# Nanobody mutations against a DUF1902 domain-containing protein

The target is a DUF1902 domain-containing protein from Phyllobacteriaceae.

Target sequence: MKIVVEAFWDDEAAVWVASDRDQRGVVTEAETIEELQKKLALIVPDLMADTDSGPIEIELITRSFQTVAA

Starting nanobody, numbered sequentially along the chain: EVQLVESGGGLVQPGGSLTLSCAASGFEEDPDLFAWYRQAPGKKRELVAGIFRSGATYYMDSVKGRFTISRDNAKNSVYLQMNSLRAEDTAVYYCATYEDISGPRHPSRFEFLWGQGTLVTVSS

Structure prediction before any mutation:
Amino acid sequence: MKIVVEAFWDDEAAVWVASDRDQRGVVTEAETIEELQKKLALIVPDLMADTDSGPIEIELITRSFQTVAA
Amino acid sequence: EVQLVESGGGLVQPGGSLTLSCAASGFEEDPDLFAWYRQAPGKKRELVAGIFRSGATYYMDSVKGRFTISRDNAKNSVYLQMNSLRAEDTAVYYCATYEDISGPRHPSRFEFLWGQGTLVTVSS
């Protein structure tokens, strides 16, 4: 089973906010991408427990933007 | 004992509004996330909205602009303001959270907790 998770940086909260693309109910936040991946590895299996007994592949897609002074 | 108790559901006409409440008790620390999920008969459960300890929020696309999630830390409560309700919003709404329970014996652990649900019916 494959789950596509999109993550965006929230400047006001200073965290990455992640949610799955297919409305499966995955949502979490973390200050770093590494922490986000660790949280997803725990949350996704719990939310998918009654859907599929096979392994779960998580595709994490992130984008970040930075504005710098000239 | 950690508990989540939903209230505020009911029957409302299309275009109407409801405010759902979730009273949280028994937490030693603020949870990382409070979320509202919903499940209509014969359909899978779906995430509606979430609010994080950081203040960040999430909304599913179909409710953006119509629903607002908020929290009141003084009352340990989370609210979902639902406006411009449609027939497709009919479902049992669940308050949910997960709590980081990691420790020496349970590294990298989260506990996912659910309330009992409150029914929202949008019908003429």
């Amino acid at each position: 089973m494959k789950i596509v998770v999109e993550a965006f940086w929230d400047d006001e909260a200073a965290v990455w906010v992640a949610s799955d693309r297919d409305q499966r109910g995955v949502v979490t936040e973390a200050e770093t991408i590494e922490e986000l991946q660790k949280k997803l590895a725990l949350i996704v299996p719990d939310l998918m427990a009654d859907t599929d007994s096979g392994p779960i592949e998580i595709e994490l897609i992130t984008r970040s933007f930075q504005t710098v002074a000239a | 004992e950690v508990q989540l108790v939903e209230s505020g559901g009911g029957l409302v006409q299309p275009g109407g509004s409801l405010t759902l409440s979730c009273a949280a008790s028994g937490f030693e620390e603020d949870p990382d996330l409070f979320a509202w999920y919903r499940q209509a008969p014969g359909k899978k459960r779906e995430l509606v909205a979430g609010i994080f300890r950081s203040g960040a929020t999430y909304y599913m696309d179909s409710v953006k602009g119509r629903f607002t999630i908020s929290r009141d830390n003084a009352k340990n409560s989370v609210y979902l303001q639902m406006n411009s309700l449609r027939a497709e919003d009919t479902a049992v709404y669940y308050c949910a959270t997960y709590e980081d329970i990691s420790g020496p014996r349970h590294p990298s652990r989260f506990e996912f907790l659910w309330g009992q649900g409150t029914l929202v019916t949008v019908s003429s």

None of these binders has been made or assayed, so every structure and outcome is a prediction.

## Trial 1: L33Y/Y58R/Y98R

The set L33Y/Y58R/Y98R is predicted to underperform the starting design, which remains the incumbent. Each CDR takes one mutation, but neither design has a reliable bound structure, so contacts cannot explain the result.

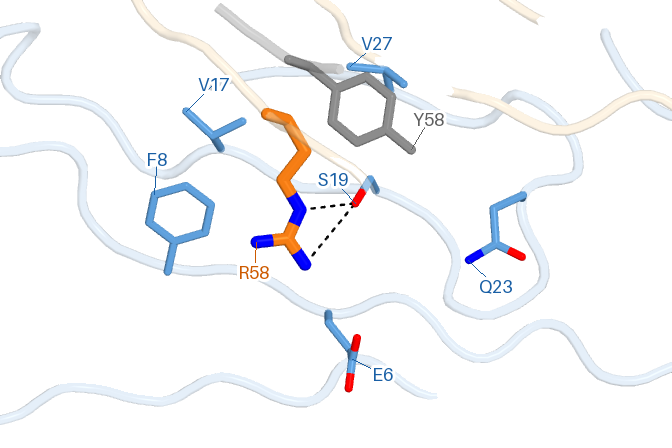
Y58R near target Phe8, Val17 and Ser19, with the old side chain gray, the new one orange and target residues blue. Only one of the repeated predictions is pictured each time, with dashes for its possible hydrogen bonds; the text goes by what most predictions agree on, which may be fewer bonds.

## Trial 2: F52Y/R53S/S108L

F52Y/R53S/S108L is flagged as probably tighter than the incumbent in the prediction, and is kept. A credible complex now appears. In CDR2, Tyr52 lies against target strand residues Val17 and Glu29 and hydrogen-bonds to the target's Ala18 backbone, while Ser53 bonds to Glu29 through both backbone and side chain. In CDR3, Leu108 rests on target helix residues Glu34, Glu35 and Lys38, plausibly using their aliphatic stems. Any of the three mutations could be responsible.

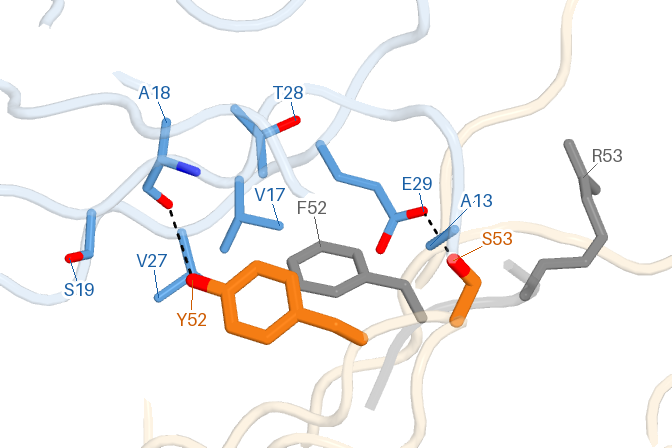
F52Y/R53S with target Val17, Ala18 and Glu29.

## Trial 3: Y98V/F112L

For Y98V/F112L, predicted affinity rises, making it the incumbent. In CDR3, Tyr98 touches target Thr28, Lys39 and Leu42 and bonds to the Lys39 backbone, whereas Val98 simply meets Lys39 and Ile43. Leu112 reaches target Leu42 and Asp46 as well as Ile43, phenylalanine's only partner. Smaller aliphatic side chains may fit this hydrophobic helix face better.

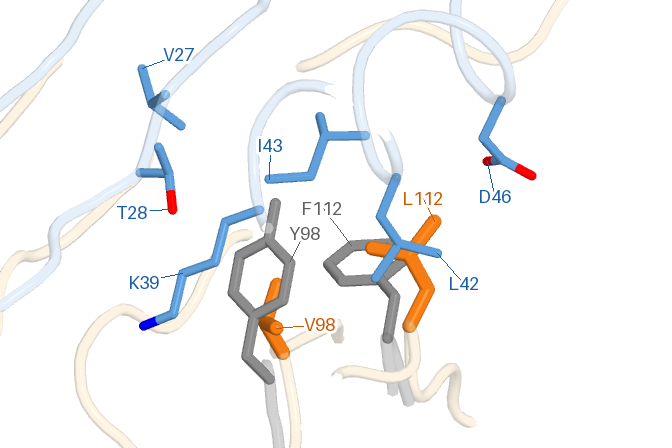
Y98V/F112L with target Lys39, Leu42, Ile43 and Asp46.

## Trial 4: Y59F/V98Y

Y59F/V98Y is expected to bind far less strongly and is dropped. In the incumbent, CDR2's Tyr59 only grazes target Gln23, while Val98 sits on target Lys39 and Ile43. The variant cannot be placed reliably. Tyr98 does fit alongside Phe112, so the trouble may be its pairing with Leu112, or Y59F.

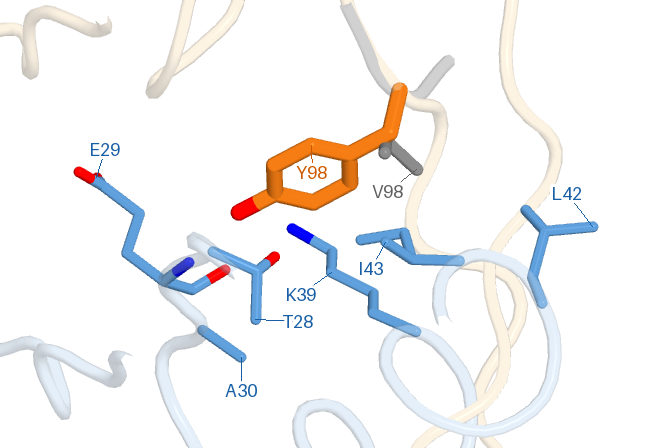
V98Y overlaid on the incumbent's pose, near target Lys39, Leu42 and Ile43.

## Trial 5: Y52F/S53K

Modelled engagement of the target by Y52F/S53K wanes, so the incumbent stays. Phe52 still covers target Val17 and Glu29 but has no hydroxyl for Ala18. Lys53 keeps only the backbone bond to target Glu29 and forms no salt bridge. The two lost bonds may together outweigh a new one between the binder's Leu33 backbone and that glutamate.

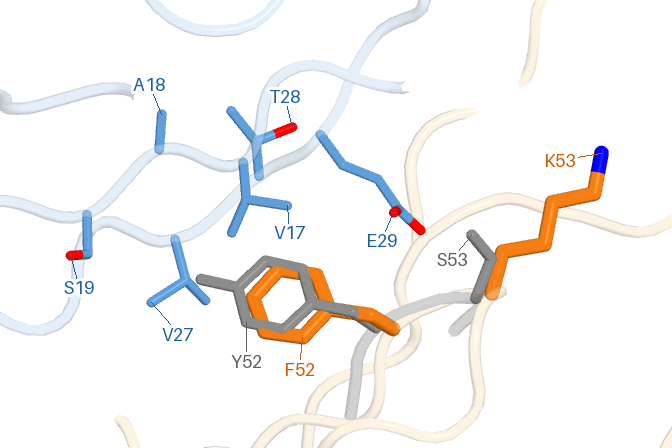
Y52F/S53K with target Val17, Ala18 and Glu29.

## Trial 6: F34L/A56R

The pair F34L/A56R is predicted to outperform the incumbent and replaces it. Where Ala56 has no lasting contact, Arg56 in CDR2 stretches over target Phe8 and Val17 and forms a salt bridge with Asp10. The binder's Leu33 backbone also bonds to target Glu29. CDR1 position 34 stays off the target, so arginine is the likelier contributor, though it is not tested alone.

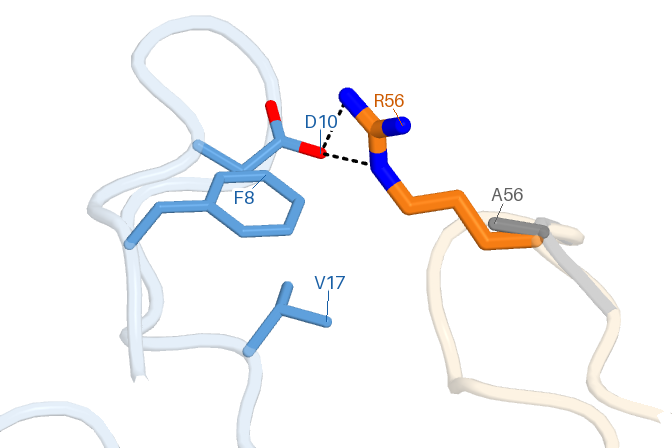
A56R with target Phe8, Asp10 and Val17.

## Trial 7: L33I/S54D/F110L

L33I/S54D/F110L is computed to be much looser and is discarded. No dependable complex remains. In the incumbent, Leu33 contacts target Val27 and Glu29, Ser54 skims Asp10 and Ala13, and Phe110 covers Glu35, Lys38 and Lys39. Repulsion between Asp54 and target Asp10 is one possible cause, and losing the ring at 110 is another.

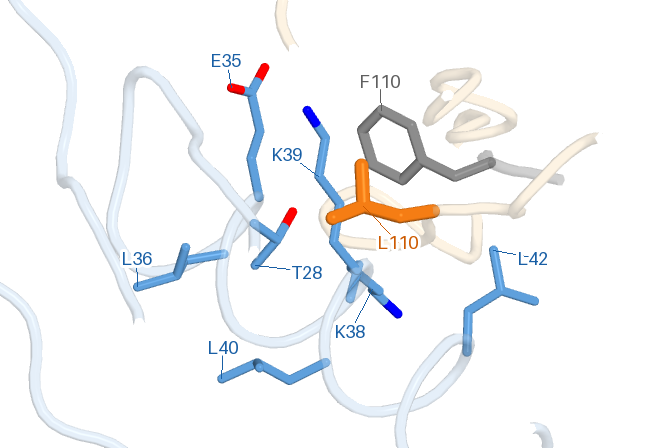
F110L overlaid on the incumbent's pose, near target Glu35, Lys38 and Lys39.

## Trial 8: D32Y/R56Y/V98M

For D32Y/R56Y/V98M, predicted affinity falls sharply, and the incumbent holds. Two salt bridges vanish: CDR1's Asp32 to target Lys39, and Arg56 to target Asp10. Both tyrosines still touch the target and Met98 adds target Leu42, but binder Leu33 and Tyr52 lose their hydrogen bonds. Packing apparently cannot offset the combined polar losses.

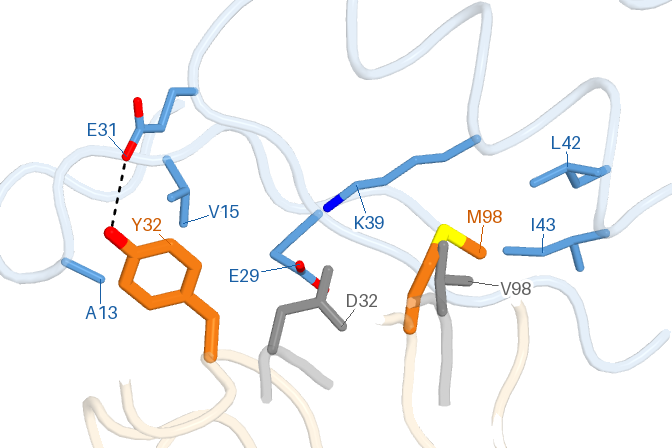
D32Y/V98M with target Val15, Glu29, Lys39 and Leu42.

## Trial 9: L33A/H106S

L33A/H106S is expected to bind about as strongly as the incumbent and is not adopted. Ala33 trades target Val27 for Thr28 and loses the backbone bond to Glu29, while CDR3 position 106 stays clear of the target. Binder Ala35 and Tyr52 pick up Val27, and framework Tyr37 bonds to the target's Gly25 backbone, perhaps balancing lost contacts with target Gln23.

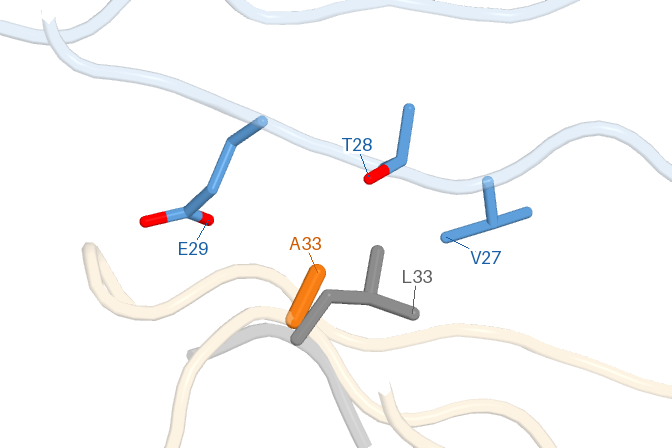
L33A with target Val27, Thr28 and Glu29.

## Trial 10: D32N/P104Y

With D32N/P104Y, modelled engagement weakens, and neither mutation is kept. Asn32 removes a like-charge encounter with target Glu29 but also the bridge to Lys39. Leu33 lets go of that glutamate, and Tyr52's hydrogen bond moves from target Ala18 to Thr28. This wider rearrangement may be the cost, although position 104, which has no steady contact, could affect CDR3's shape.

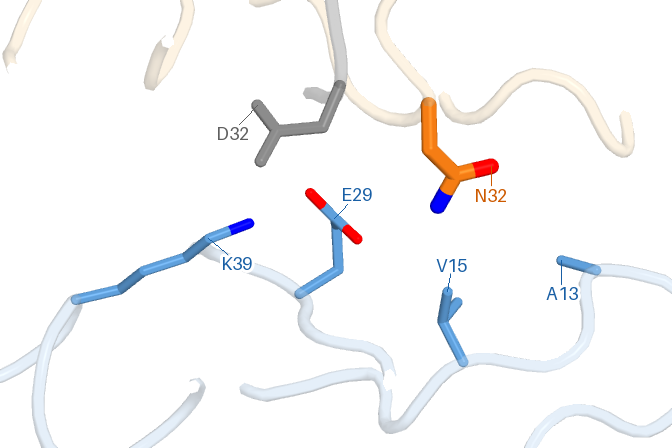
D32N with target Val15, Glu29 and Lys39.

## Trial 11: D32E/L33R

The pair D32E/L33R is predicted to underperform the incumbent by a wide margin and is dropped. Glu32 keeps the bridge to target Lys39 but leaves Glu29. Arg33 lies along target Val27 to Glu29, hydrogen-bonding to Val27 instead of Glu29. In CDR2, Arg56 loses target Val17 and Tyr58 loses Ser19 and Gln23, suggesting that the longer side chains shift the binder.

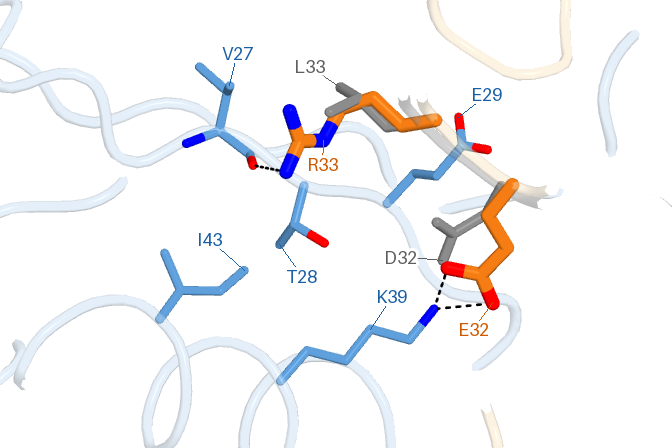
D32E/L33R with target Val27, Thr28, Glu29 and Lys39.

## Trial 12: Y52F/L108P

The prediction flags Y52F/L108P as probably looser, leaving the incumbent in place. Phe52 loses target Thr28 and the bond to Ala18, and Arg56 slips off target Val17, though framework Lys44 gains a bridge to target Asp50. Pro108 touches the same helix residues as leucine but may constrain CDR3. The two effects cannot be separated.

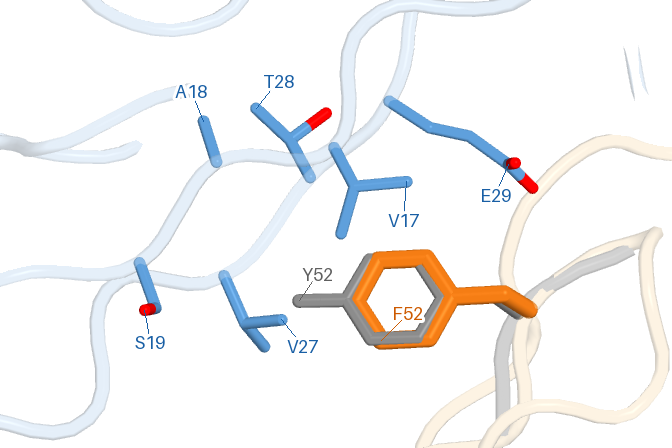
Y52F with target Val17, Ala18, Thr28 and Glu29.

## Trial 13: D32R/S53H

For D32R/S53H, predicted affinity falls, so it is set aside. Arg32 bridges to target Glu29, Glu31 and Glu35, but now sits near the like charge of Lys39. His53 loses both of serine's bonds to target Glu29, and Leu33 loses its own. Extra salt bridges seem a poor exchange for that network.

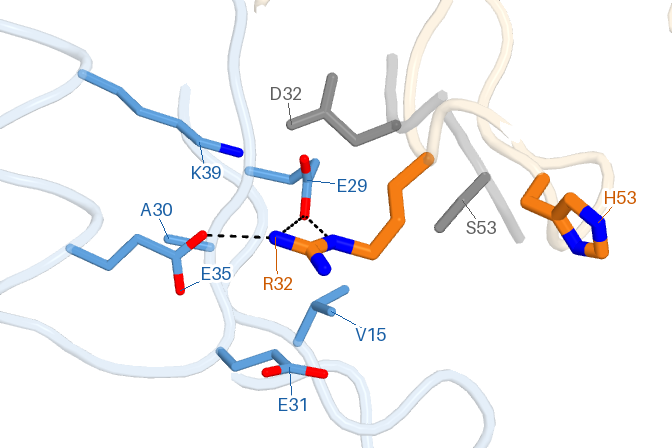
D32R/S53H with target Glu29, Glu31, Glu35 and Lys39.

## Trial 14: L33I/Y59D/L112V

L33I/Y59D/L112V is expected to bind less strongly and is not kept. Ile33 retains target Val27 and the backbone bond to Glu29, but no longer packs against that glutamate. The shorter Val112 reaches target Leu42 but not Asp46, and position 59 still only brushes target Gln23. Thinner packing may outweigh new hydrogen bonds from binder Asp32 and Tyr37.

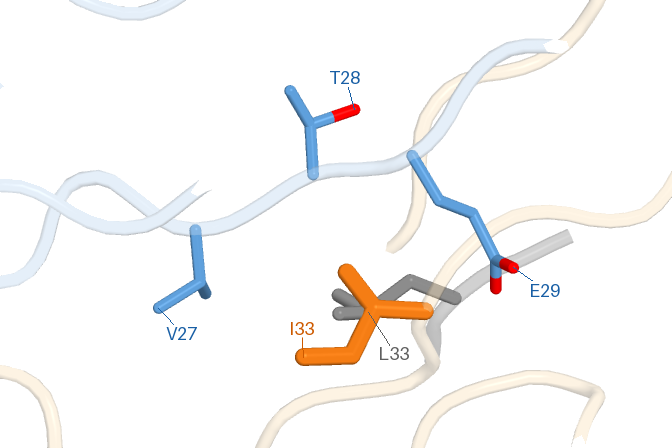
L33I with target Val27, Thr28 and Glu29.

## Trial 15: F110Y/E111V

Modelled engagement by F110Y/E111V wanes, and the incumbent stays. In CDR3, Tyr110 covers target Glu35, Lys38 and Lys39 just as phenylalanine does, and position 111 hardly reaches target Leu42 either way. The contacts do not explain the decline.

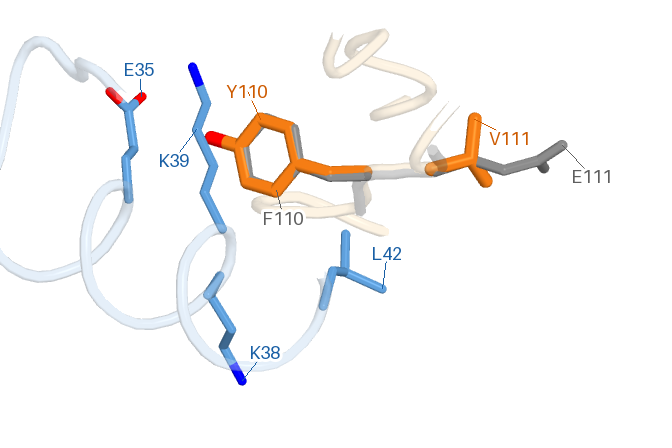
F110Y/E111V with target Glu35, Lys38, Lys39 and Leu42.

## Trial 16: L33A/Y58I/E99Y

The set L33A/Y58I/E99Y is predicted to outperform the incumbent and takes over. Ala33 gives up the backbone bond to target Glu29 but touches Val27, Thr28 and Glu29. Binder Ala35 gains target Val27, and Tyr37 both touches and bonds to target Gly25. Ile58 largely withdraws from target Ser19 and Val27 and loses the Gln23 bond, while CDR3 position 99 remains uninvolved. Closer seating may help, but L33A gives no gain with H106S, so its partners here probably matter.

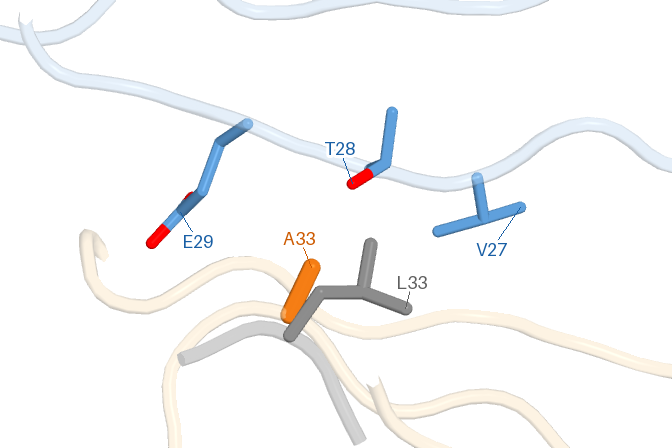
L33A with target Val27, Thr28 and Glu29.

## Trial 17: D32Y/Y52F

D32Y/Y52F is computed to be about level with the incumbent and is not adopted. Tyr32 keeps touching target Glu29, shedding both that repulsion and the Lys39 bridge. Phe52 keeps all of tyrosine's packing without the bond to target Ala18. Neither polar interaction appears essential in this background.

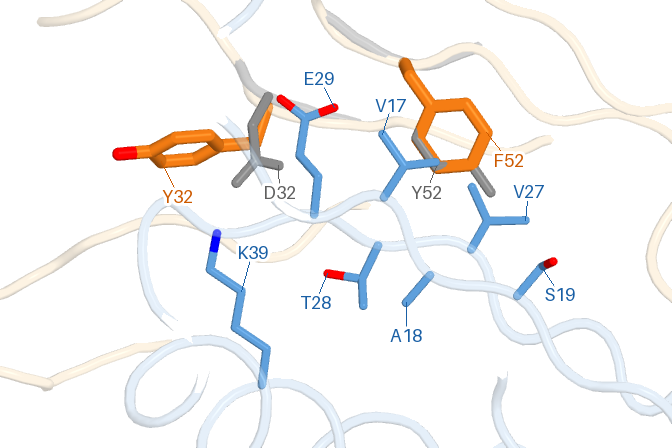
D32Y/Y52F with target Val17, Ala18, Glu29 and Lys39.

## What this target wants

The best design comes from trial 16 and is predicted to bind far better than the start. It carries L33A/F34L/F52Y/R53S/A56R/Y58I/Y98V/E99Y/S108L/F112L.

Final sequence: EVQLVESGGGLVQPGGSLTLSCAASGFEEDPDALAWYRQAPGKKRELVAGIYSSGRTIYMDSVKGRFTISRDNAKNSVYLQMNSLRAEDTAVYYCATVYDISGPRHPLRFELLWGQGTLVTVSS

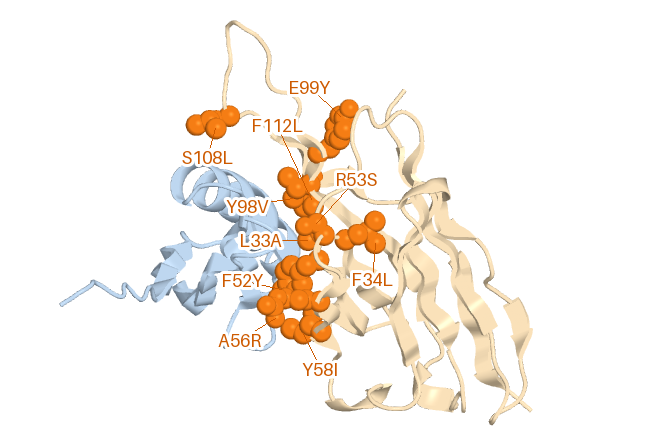
The final complex, with the target pale blue, the binder pale orange and mutated side chains as orange spheres.

Against the target's strands, the predictions favor an aromatic at binder position 52, a small hydrogen-bonding Ser53 at target Glu29, and Arg56 reaching target Asp10. Alanine or leucine serves at 33. Asp32 pairs with target Lys39, although tyrosine is tolerated alongside Phe52.

Against the helix, they favor hydrophobic CDR3 side chains: compact Val98, Leu108, Phe110 and Leu112. Framework Tyr37 and Trp114 add hydrogen bonds to target Gly25 and Asp46, respectively.

They disfavor variants with arginine at 33, larger residues at 53, aspartate at 54, a shorter side chain at 112, or both salt bridges removed. Because every trial combines mutations, these preferences for individual positions remain inferences.